The target is the aromatic-ring-hydroxylating dioxygenase subunit beta from Pseudomonadota.

Target sequence: MERLLLQLQVDQLNAAYAAALDQARFVDWPDFFVEDGRYKVQARENFDRGLPLGLMALESRGMMKDRVYGVTQTIFHGPYYMRHIISSARIVSQQGEEICAESNYAVFRTKPGGVSEVYNVGRYIDEIIKKGDSLKFRNRLCVYDSEMVLNSLIYPI

Starting minibinder sequence: MTLEEIVKEVQRMMDETIKKAARKKSPEKAKIFKDFAQKAMEFYKENLNSIPPEDRRALEKYFQAVASDFEALAEAL

Computed backbone of the complex, before any changes:
């Protein structure tokens, strides 16, 4: 029963995350993380080999806010739609207030008048912390399957 | 430089580039992003020999991805 509640809470965290990004509410994105939270985007091959090579490595909520400023001032001028599809989370472990979970993700991008195309596909590997009545990410690692980058991954995944 | 140090420096260079581009009009932004893609490949070449041989292919692919990311930004403008 507690495990089912936790499952729903993690899935709702991911749903809220996807909604914020898909609605271009990038200023809300850092608040999904704790203050010393981490966000990393890494190719699958490098993850499997244990290499630190990541296209994006943000090591605090403050760094995430700085990135959001750069994104919104630099590239938020072309009209397009993003759509996150996130699987139900697989809860790997729970130890007190710390939850480890994994989810599959697929993010699509659509230009008005165009067809939807794959932006990025992979999995989230998450450390989640219960903070009062809410869950926040301590660490979100996005492991994407493609070695090639055809679209900029500067937008939060 | 270690792989960890290389990644941190690349992230710093990216952030600096994005901030620089934010103050420019679209043709200048595109040039700044394309110039960064070239700088990233130069930085790769400068540090390749300091990396163990077994990791050099992974480093090459990583910098190709970094460059492609910023070339895609330039094309989107």
């Amino acid at each position: 029963m507690e495990r089912l509640l936790l499952q729903l809470q993690v899935d709702q965290l991911n749903a809220a995350y996807a909604a914020a990004l898909d609605q271009a509410r990038f200023v809300d994105w850092p608040d999904f993380f704790v203050e010393d939270g981490r966000y990393k985007v890494q190719a699958r091959e490098n993850f499997d080999r244990g290499l630190p090579l990541g296209l994006m490595a943000l090591e605090s909520r403050g760094m995430m806010k700085d990135r959001v400023y750069g994104v919104t001032q630099t590239i938020f001028h072309g009209p397009y739609y993003m759509r996150h599809i996130i699987s139900s989370a697989r809860i790997v472990s729970q130890q007190g207030e710390e939850i480890c979970a994994e989810s599959n993700y697929a993010v699509f991008r659509t230009k008005p008048g165009g067809v939807s195309e794959v932006y990025n596909v992979g999995r989230y590997i998450d450390e989640i912390i219960k903070k009062g009545d809410s869950l926040k990410f301590r660490n979100r690692l996005c492991v994407y399957d493609s070695e090639m980058v055809l679209n900029s991954l500067i937008y939060p995944i | 430089m270690t792989l960890e140090e290389i990644v941190k420096e690349v992230q710093r260079m990216m952030d600096e580039t994005i901030k620089k581009a934010a103050r420019k009009k679209s043709p200048e932004k595109a040039k700044i992003f394309k110039d960064f893609a070239q700088k990233a490949m130069e930085f790769y070449k400068e540090n390749l020999n300091s990396i163990p041989p077994e990791d050099r292919r992974a480093l090459e692919k990583y910098f190709q991805a970094v460059a492609s990311d910023f070339e895609a930004l330039a094309e989107a403008l």

All structures and effects on binding described here come from computation, and none has been measured experimentally.

The first step, M14->L in helix 1 of the binder, is predicted to bind better than the starting design. The methionine only grazes target L55 and R67, whereas the leucine packs against target R67 and I154, so its branched shape may fit this spot more closely. Binder V66 also gains a contact with target L153, while binder L73 loses its contact with target I154. This variant becomes the template, the best design so far, on which further mutations are made.

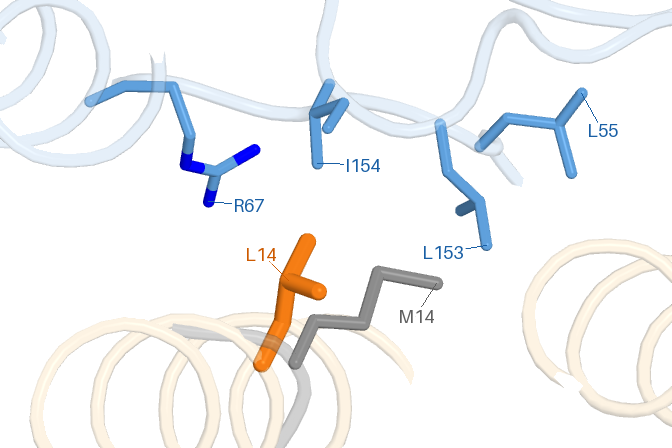
M14->L near target L55, R67, L153 and I154, with the old side chain in gray, the new one in orange and target residues in blue. Each close-up shows one of several predicted models, with close polar atoms joined by dashes; the text counts only contacts that most of the models share.

Step 2 combines L14->K with D69->F, and predicted binding is far worse. In the template, binder D69 in helix 3 rests against target N151 and L153 and hydrogen-bonds to the L153 backbone. The variant cannot be placed reliably on the target. Phenylalanine cannot make that hydrogen bond, and lysine brings a positive charge close to target R67, so either mutation could be responsible. Neither is kept.

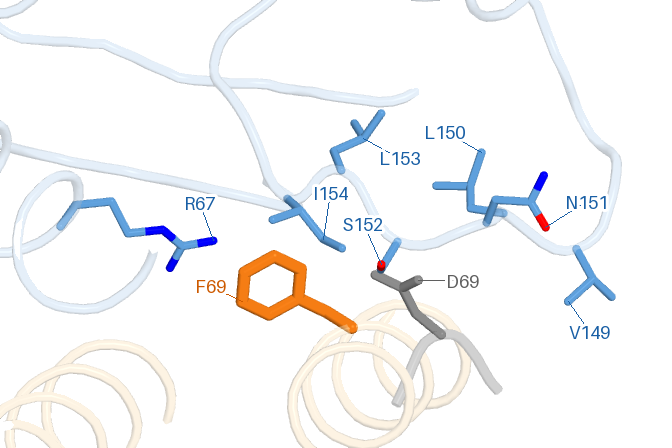
D69->F with target R67 and the stretch from V149 to I154.

With K8->E and A40->K, the design in step 3 is predicted to bind far worse. Binder K8 in helix 1 lies just within reach of target E59, and binder A40 in helix 2 has no stable contact with the target. No dependable model of the new complex emerges. Repulsion between the new glutamate and target E59 is plausible, although the two mutations are not separated.

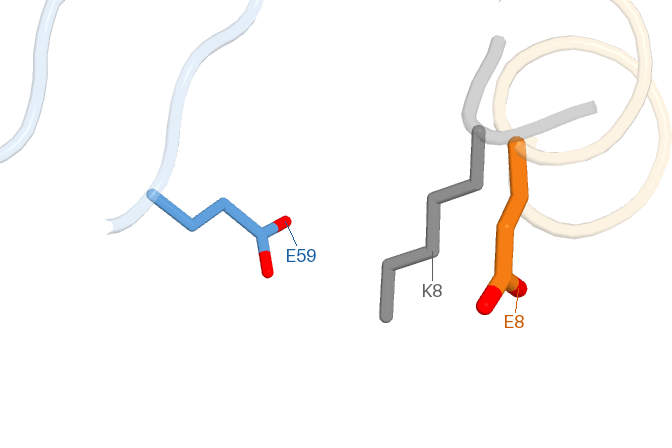
K8->E beside target E59, with the variant superimposed on the template's pose.

Step 4 pairs K8->L with D15->A and gives a design predicted to bind worse. The leucine packs against target E59, but the alanine gives up the salt bridge from binder D15 to target R67 and makes no lasting contact in its place. Binder L14 also loses target I154, and binder D69 loses its hydrogen bond to the backbone of target L153. The missing charge pair is a likely cost, though the leucine may contribute.

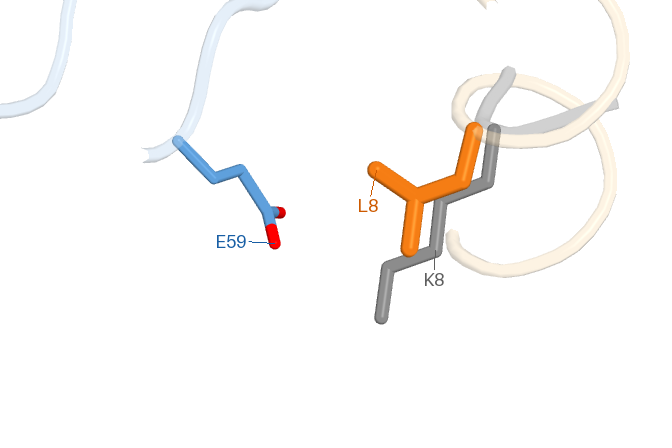
K8->L beside target E59.

Step 5 makes the single mutation K8->R, which is predicted to bind better. Where the lysine hardly reaches target E59, the arginine packs against it and forms a salt bridge. The charge is unchanged, which suggests that the longer reach and broad guanidinium group make the difference. Elsewhere, binder R23 gains a hydrogen bond to target Q73, and binder L14 slips off target I154. The template now carries R8 and L14.

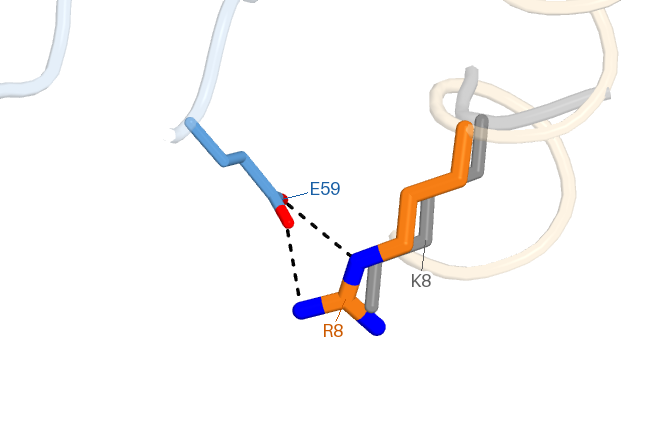
K8->R beside target E59.

In step 6, R8->A and L14->Q together make predicted binding much worse. Alanine is too short to reach target E59 and has no charge to pair with it. The glutamine forms a hydrogen bond to the backbone of target L55, which the leucine only brushes, but binder Q11 loses its own bond to that backbone along with its packing on target M56 and A57. The two glutamines may compete, although this cannot be separated from the loss of the salt bridge.

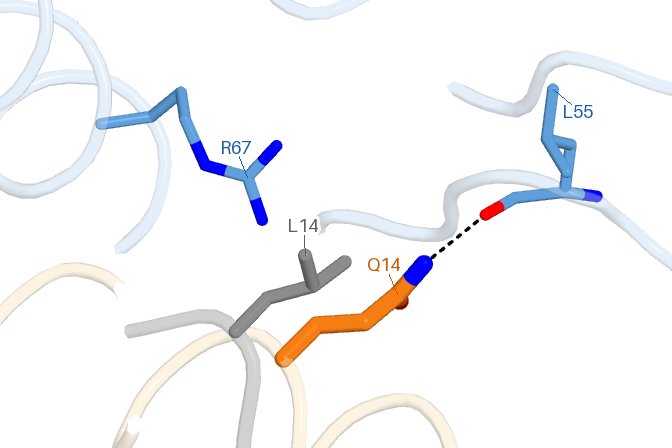
L14->Q with target L55 and R67.

Step 7 introduces D15->E and A65->M, and the variant is predicted to bind far worse. The glutamate keeps the salt bridge to target R67, and the methionine in helix 3 packs against target L55 and V149, which the alanine scarcely touches. The losses lie elsewhere: binder R8 no longer packs on target E59, and binder Q11 loses its contact with target M56 and its hydrogen bond to target R67. One or both of the larger side chains may displace helix 1.

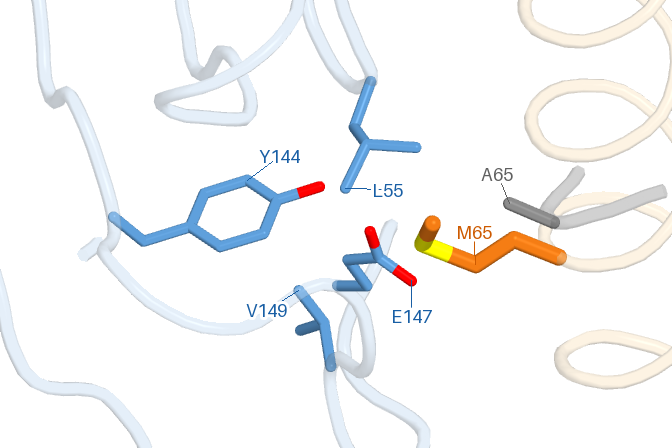
A65->M among target L55, Y144, E147 and V149.

The Q11->M variant of step 8 is predicted to bind far worse than the template. Binder Q11 hydrogen-bonds to the backbone of target L55 and A57 and to target R67, while packing against target M56 and A57. With methionine, the binder finds no well-defined position. Methionine is similar in size but lacks the amide that both donates and accepts hydrogen bonds, so those bonds probably anchor helix 1.

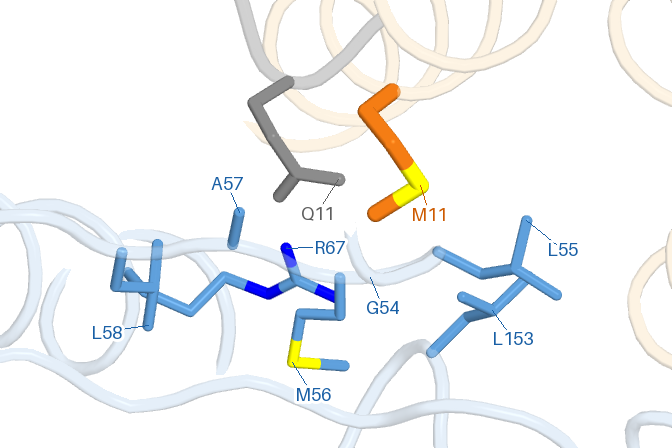
Q11->M with target G54 to L58, R67 and L153.

Step 9, V7->Y in helix 1, leads to far worse predicted binding. The valine packs only on target L53, while the tyrosine spreads over target P52, L53, G54 and A57. One helical turn away, however, binder Q11 trades its backbone hydrogen bond with target L55 for one with G54 and loses target M56. Binder R8 also stops packing on target E59. The bulky ring appears to push its neighbors out of register, at a cost that a new salt bridge from binder K61 to target E147 does not repay.

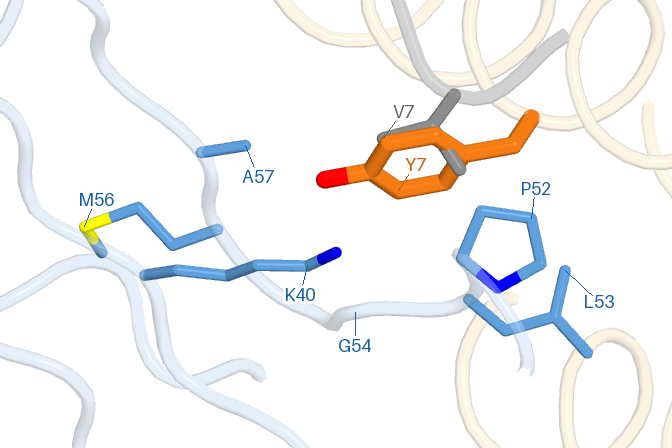
V7->Y with target K40, P52, L53, G54, M56 and A57.

When R8->N is combined with A72->T in step 10, the design is predicted to bind far worse. The short, neutral asparagine loses both the packing and the salt bridge with target E59. Binder position 72 makes no persistent contact as either alanine or threonine, and binder K61 gains a salt bridge to target E147. The contacts point to the loss of the arginine, although an indirect effect of the threonine remains possible.

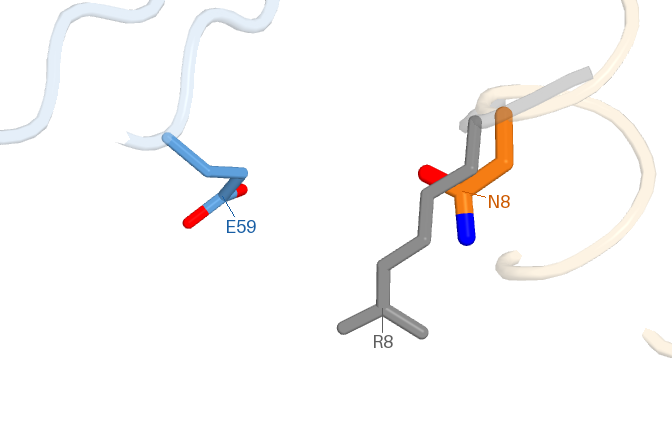
R8->N beside target E59.

Step 11 tests D15->E alone, and predicted binding is far worse. The salt bridge to target R67 survives, but binder R8 loses its hold on target E59, and binder Q11 loses its hydrogen bond to target R67. New contacts from binder I18 to target R67 and from binder K29 to the backbone of target Q73 do not compensate. The extra methylene seems to disturb the polar network around target R67, and this mutation could by itself account for the result of step 7.

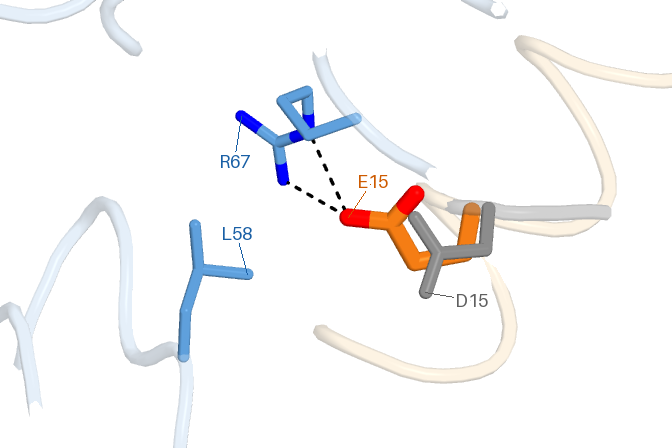
D15->E with target L58 and R67.

In step 12, F33->V and A58->Y yield a design predicted to bind much worse. In the template, binder F33 in helix 2 has no consistent target contact, and binder A58 in helix 3 sits lightly against target N46, R49, L51 and L53. The variant's placement is too uncertain for contacts to explain the result. Tyrosine may be too large for the space, or removing the phenylalanine may loosen the binder's own fold.

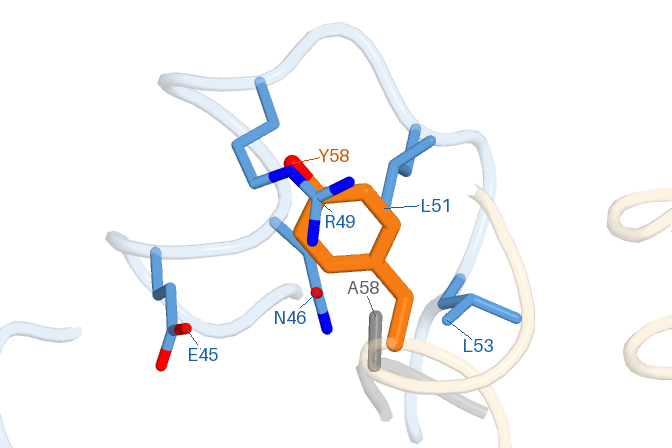
A58->Y near target E45, N46, R49, L51 and L53, with the variant superimposed on the template's pose.

Step 13 makes Y62->N in helix 3, and the result is predicted to bind far worse. The tyrosine lies across target L53, G54 and L55 and hydrogen-bonds to the G54 backbone. The asparagine variant has no reliable binding mode. Although asparagine can form hydrogen bonds, it probably lacks both the reach to this backbone and the aromatic surface to cover the leucines.

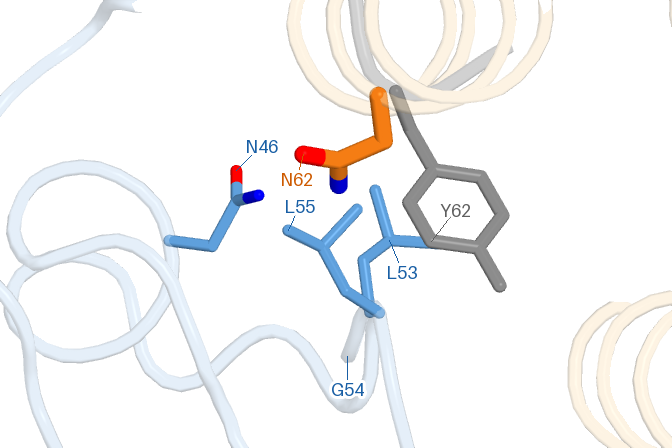
Y62->N near target N46, L53, G54 and L55, with the variant superimposed on the template's pose.

The mutations in step 14 are D55->L and F70->Q, and predicted binding is far worse. Both lie in helix 3, where binder D55 forms a salt bridge with target R49 and binder F70 packs against target L153 and I154. The new complex cannot be modelled with confidence. One mutation removes a charge partner and the other puts a polar group against a hydrophobic patch, and either might be enough.

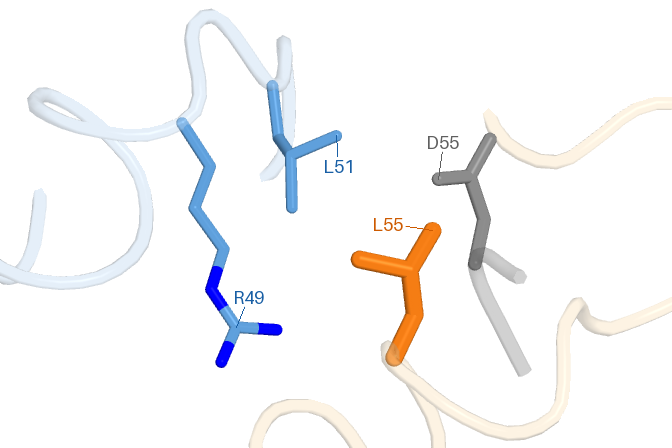
D55->L with target R49 and L51.

Step 15 joins D15->W to Q64->M in a variant predicted to bind far worse. The tryptophan packs on target D66 and G70 but forfeits the salt bridge to target R67, while binder position 64 has no stable contact before or after. Hydrogen bonds from binder R23 to target Q73 and from binder D69 to target L153 also disappear, although binder K61 pairs with target E147. The result fits a preference for aspartate at position 15, with the methionine's effect unresolved.

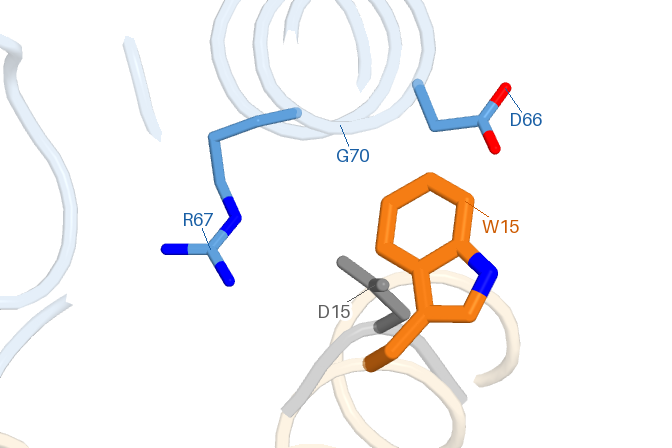
D15->W with target D66, R67 and G70.

Step 16 combines L14->M with A22->S, and the design is predicted to bind better. The local contacts do not explain why: binder position 14 still only grazes target L55 and R67, and position 22 only grazes target Q73 and T74. In helix 3, binder D69 gains a hydrogen bond to target S152, and binder A72 settles against target N151 and S152. Packing from binder R8 to target E59 and from binder D69 to target L153 is lost, as is the bond from binder R23 to target Q73. A small shift of the whole binder may be involved, but neither mutation can be credited alone. Both enter the template, reversing the mutation of step 1.

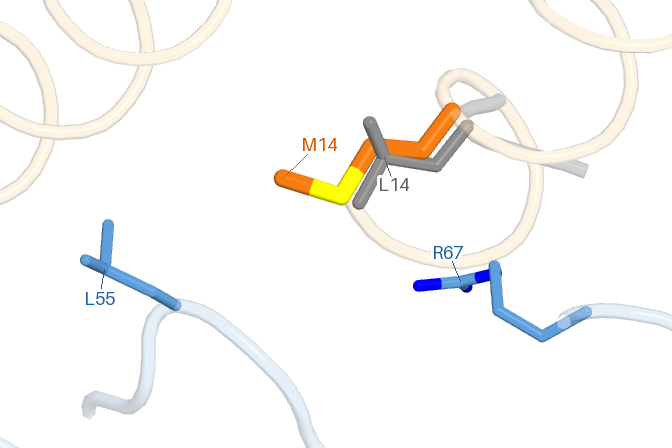
L14->M with target L55 and R67.

In step 17, L3->M near the start of helix 1 makes predicted binding far worse. The methionine keeps the leucine's contacts with target P52 and L53 and adds target L51. Farther away, binder I18 loses target I154, and binder K29 leaves target T74 for the backbone of Q73. Binder M14 and D69 gain contacts with target L153 and N151, respectively. These mixed changes hint at a less favorable seating but do not clearly explain so large an effect.

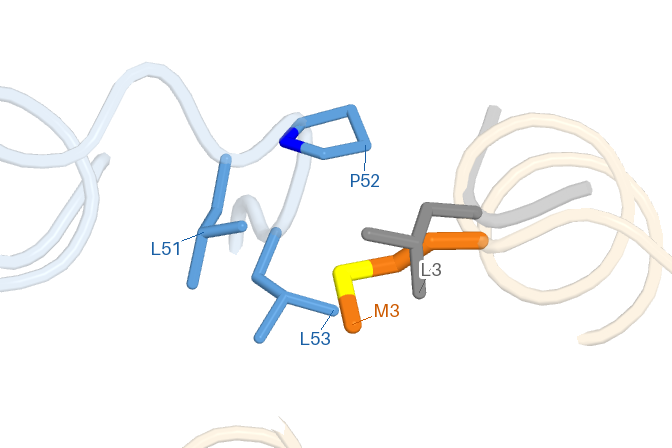
L3->M with target L51, P52 and L53.

The I18->V variant of step 18 is predicted to bind far worse. The isoleucine in helix 1 packs against target G70, V71 and I154, and its backbone hydrogen-bonds to target T74. Valine, one carbon smaller, retains only the G70 contact. Binder L3 also loses target L53, binder F70 loses target I154, and binder Q11 exchanges its bond to target R67 for one to the G54 backbone. The full isoleucine seems necessary to fill this hydrophobic site, and the template keeps it.

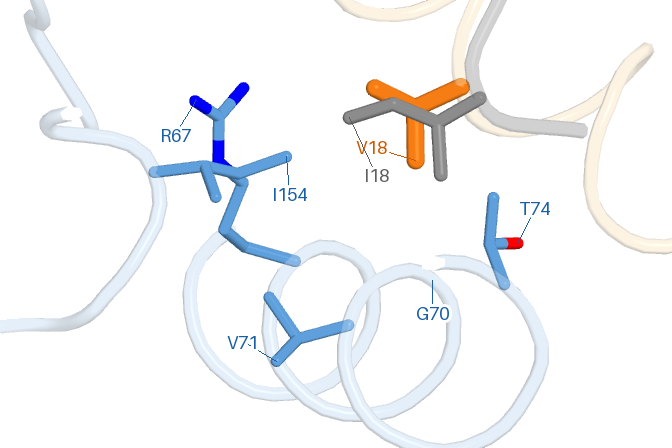
I18->V with target R67, G70, V71, T74 and I154.

The best design overall is the template from step 16, which is predicted to bind far better than the start and has a confidently modelled interface. It differs from the start only by K8->R and A22->S.

Final sequence: MTLEEIVREVQRMMDETIKKASRKKSPEKAKIFKDFAQKAMEFYKENLNSIPPEDRRALEKYFQAVASDFEALAEAL

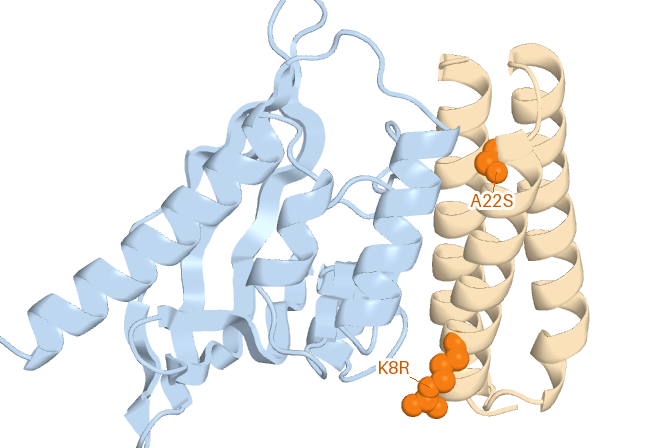
The final complex, with the target in pale blue, the binder in pale orange and the side chains that differ from the start as orange spheres.

Against this target, the predictions favor a binder whose helix 1 presents a closely fitted polar group of residues: arginine at position 8 for target E59, glutamine at 11 for the backbone of target L55 and A57, and aspartate at 15 for target R67. Length appears to matter as well as charge, since lysine at 8 and glutamate at 15 both fare worse. Around these, the predictions favor leucine at binder position 3, valine at 7 and tyrosine at 62 against the target's P52 to G54 loop, and isoleucine at 18 against target G70, V71 and I154.

With less certainty, because these positions change only in paired mutations, they also favor aspartate at binder position 55 for target R49, aspartate at 69 for target S152 and the L153 backbone, phenylalanine at 70 for target I154, and a small residue at 58. Binder position 14 accepts leucine or methionine, the latter alongside serine at 22, whereas both variants with a polar residue at 14 fare much worse. The predictions argue against removing the charge pairs, replacing the amide of binder Q11, or shrinking binder I18 or Y62. They also argue against adding bulk or length just to touch more of the target, since such local gains repeatedly come with losses elsewhere in the interface.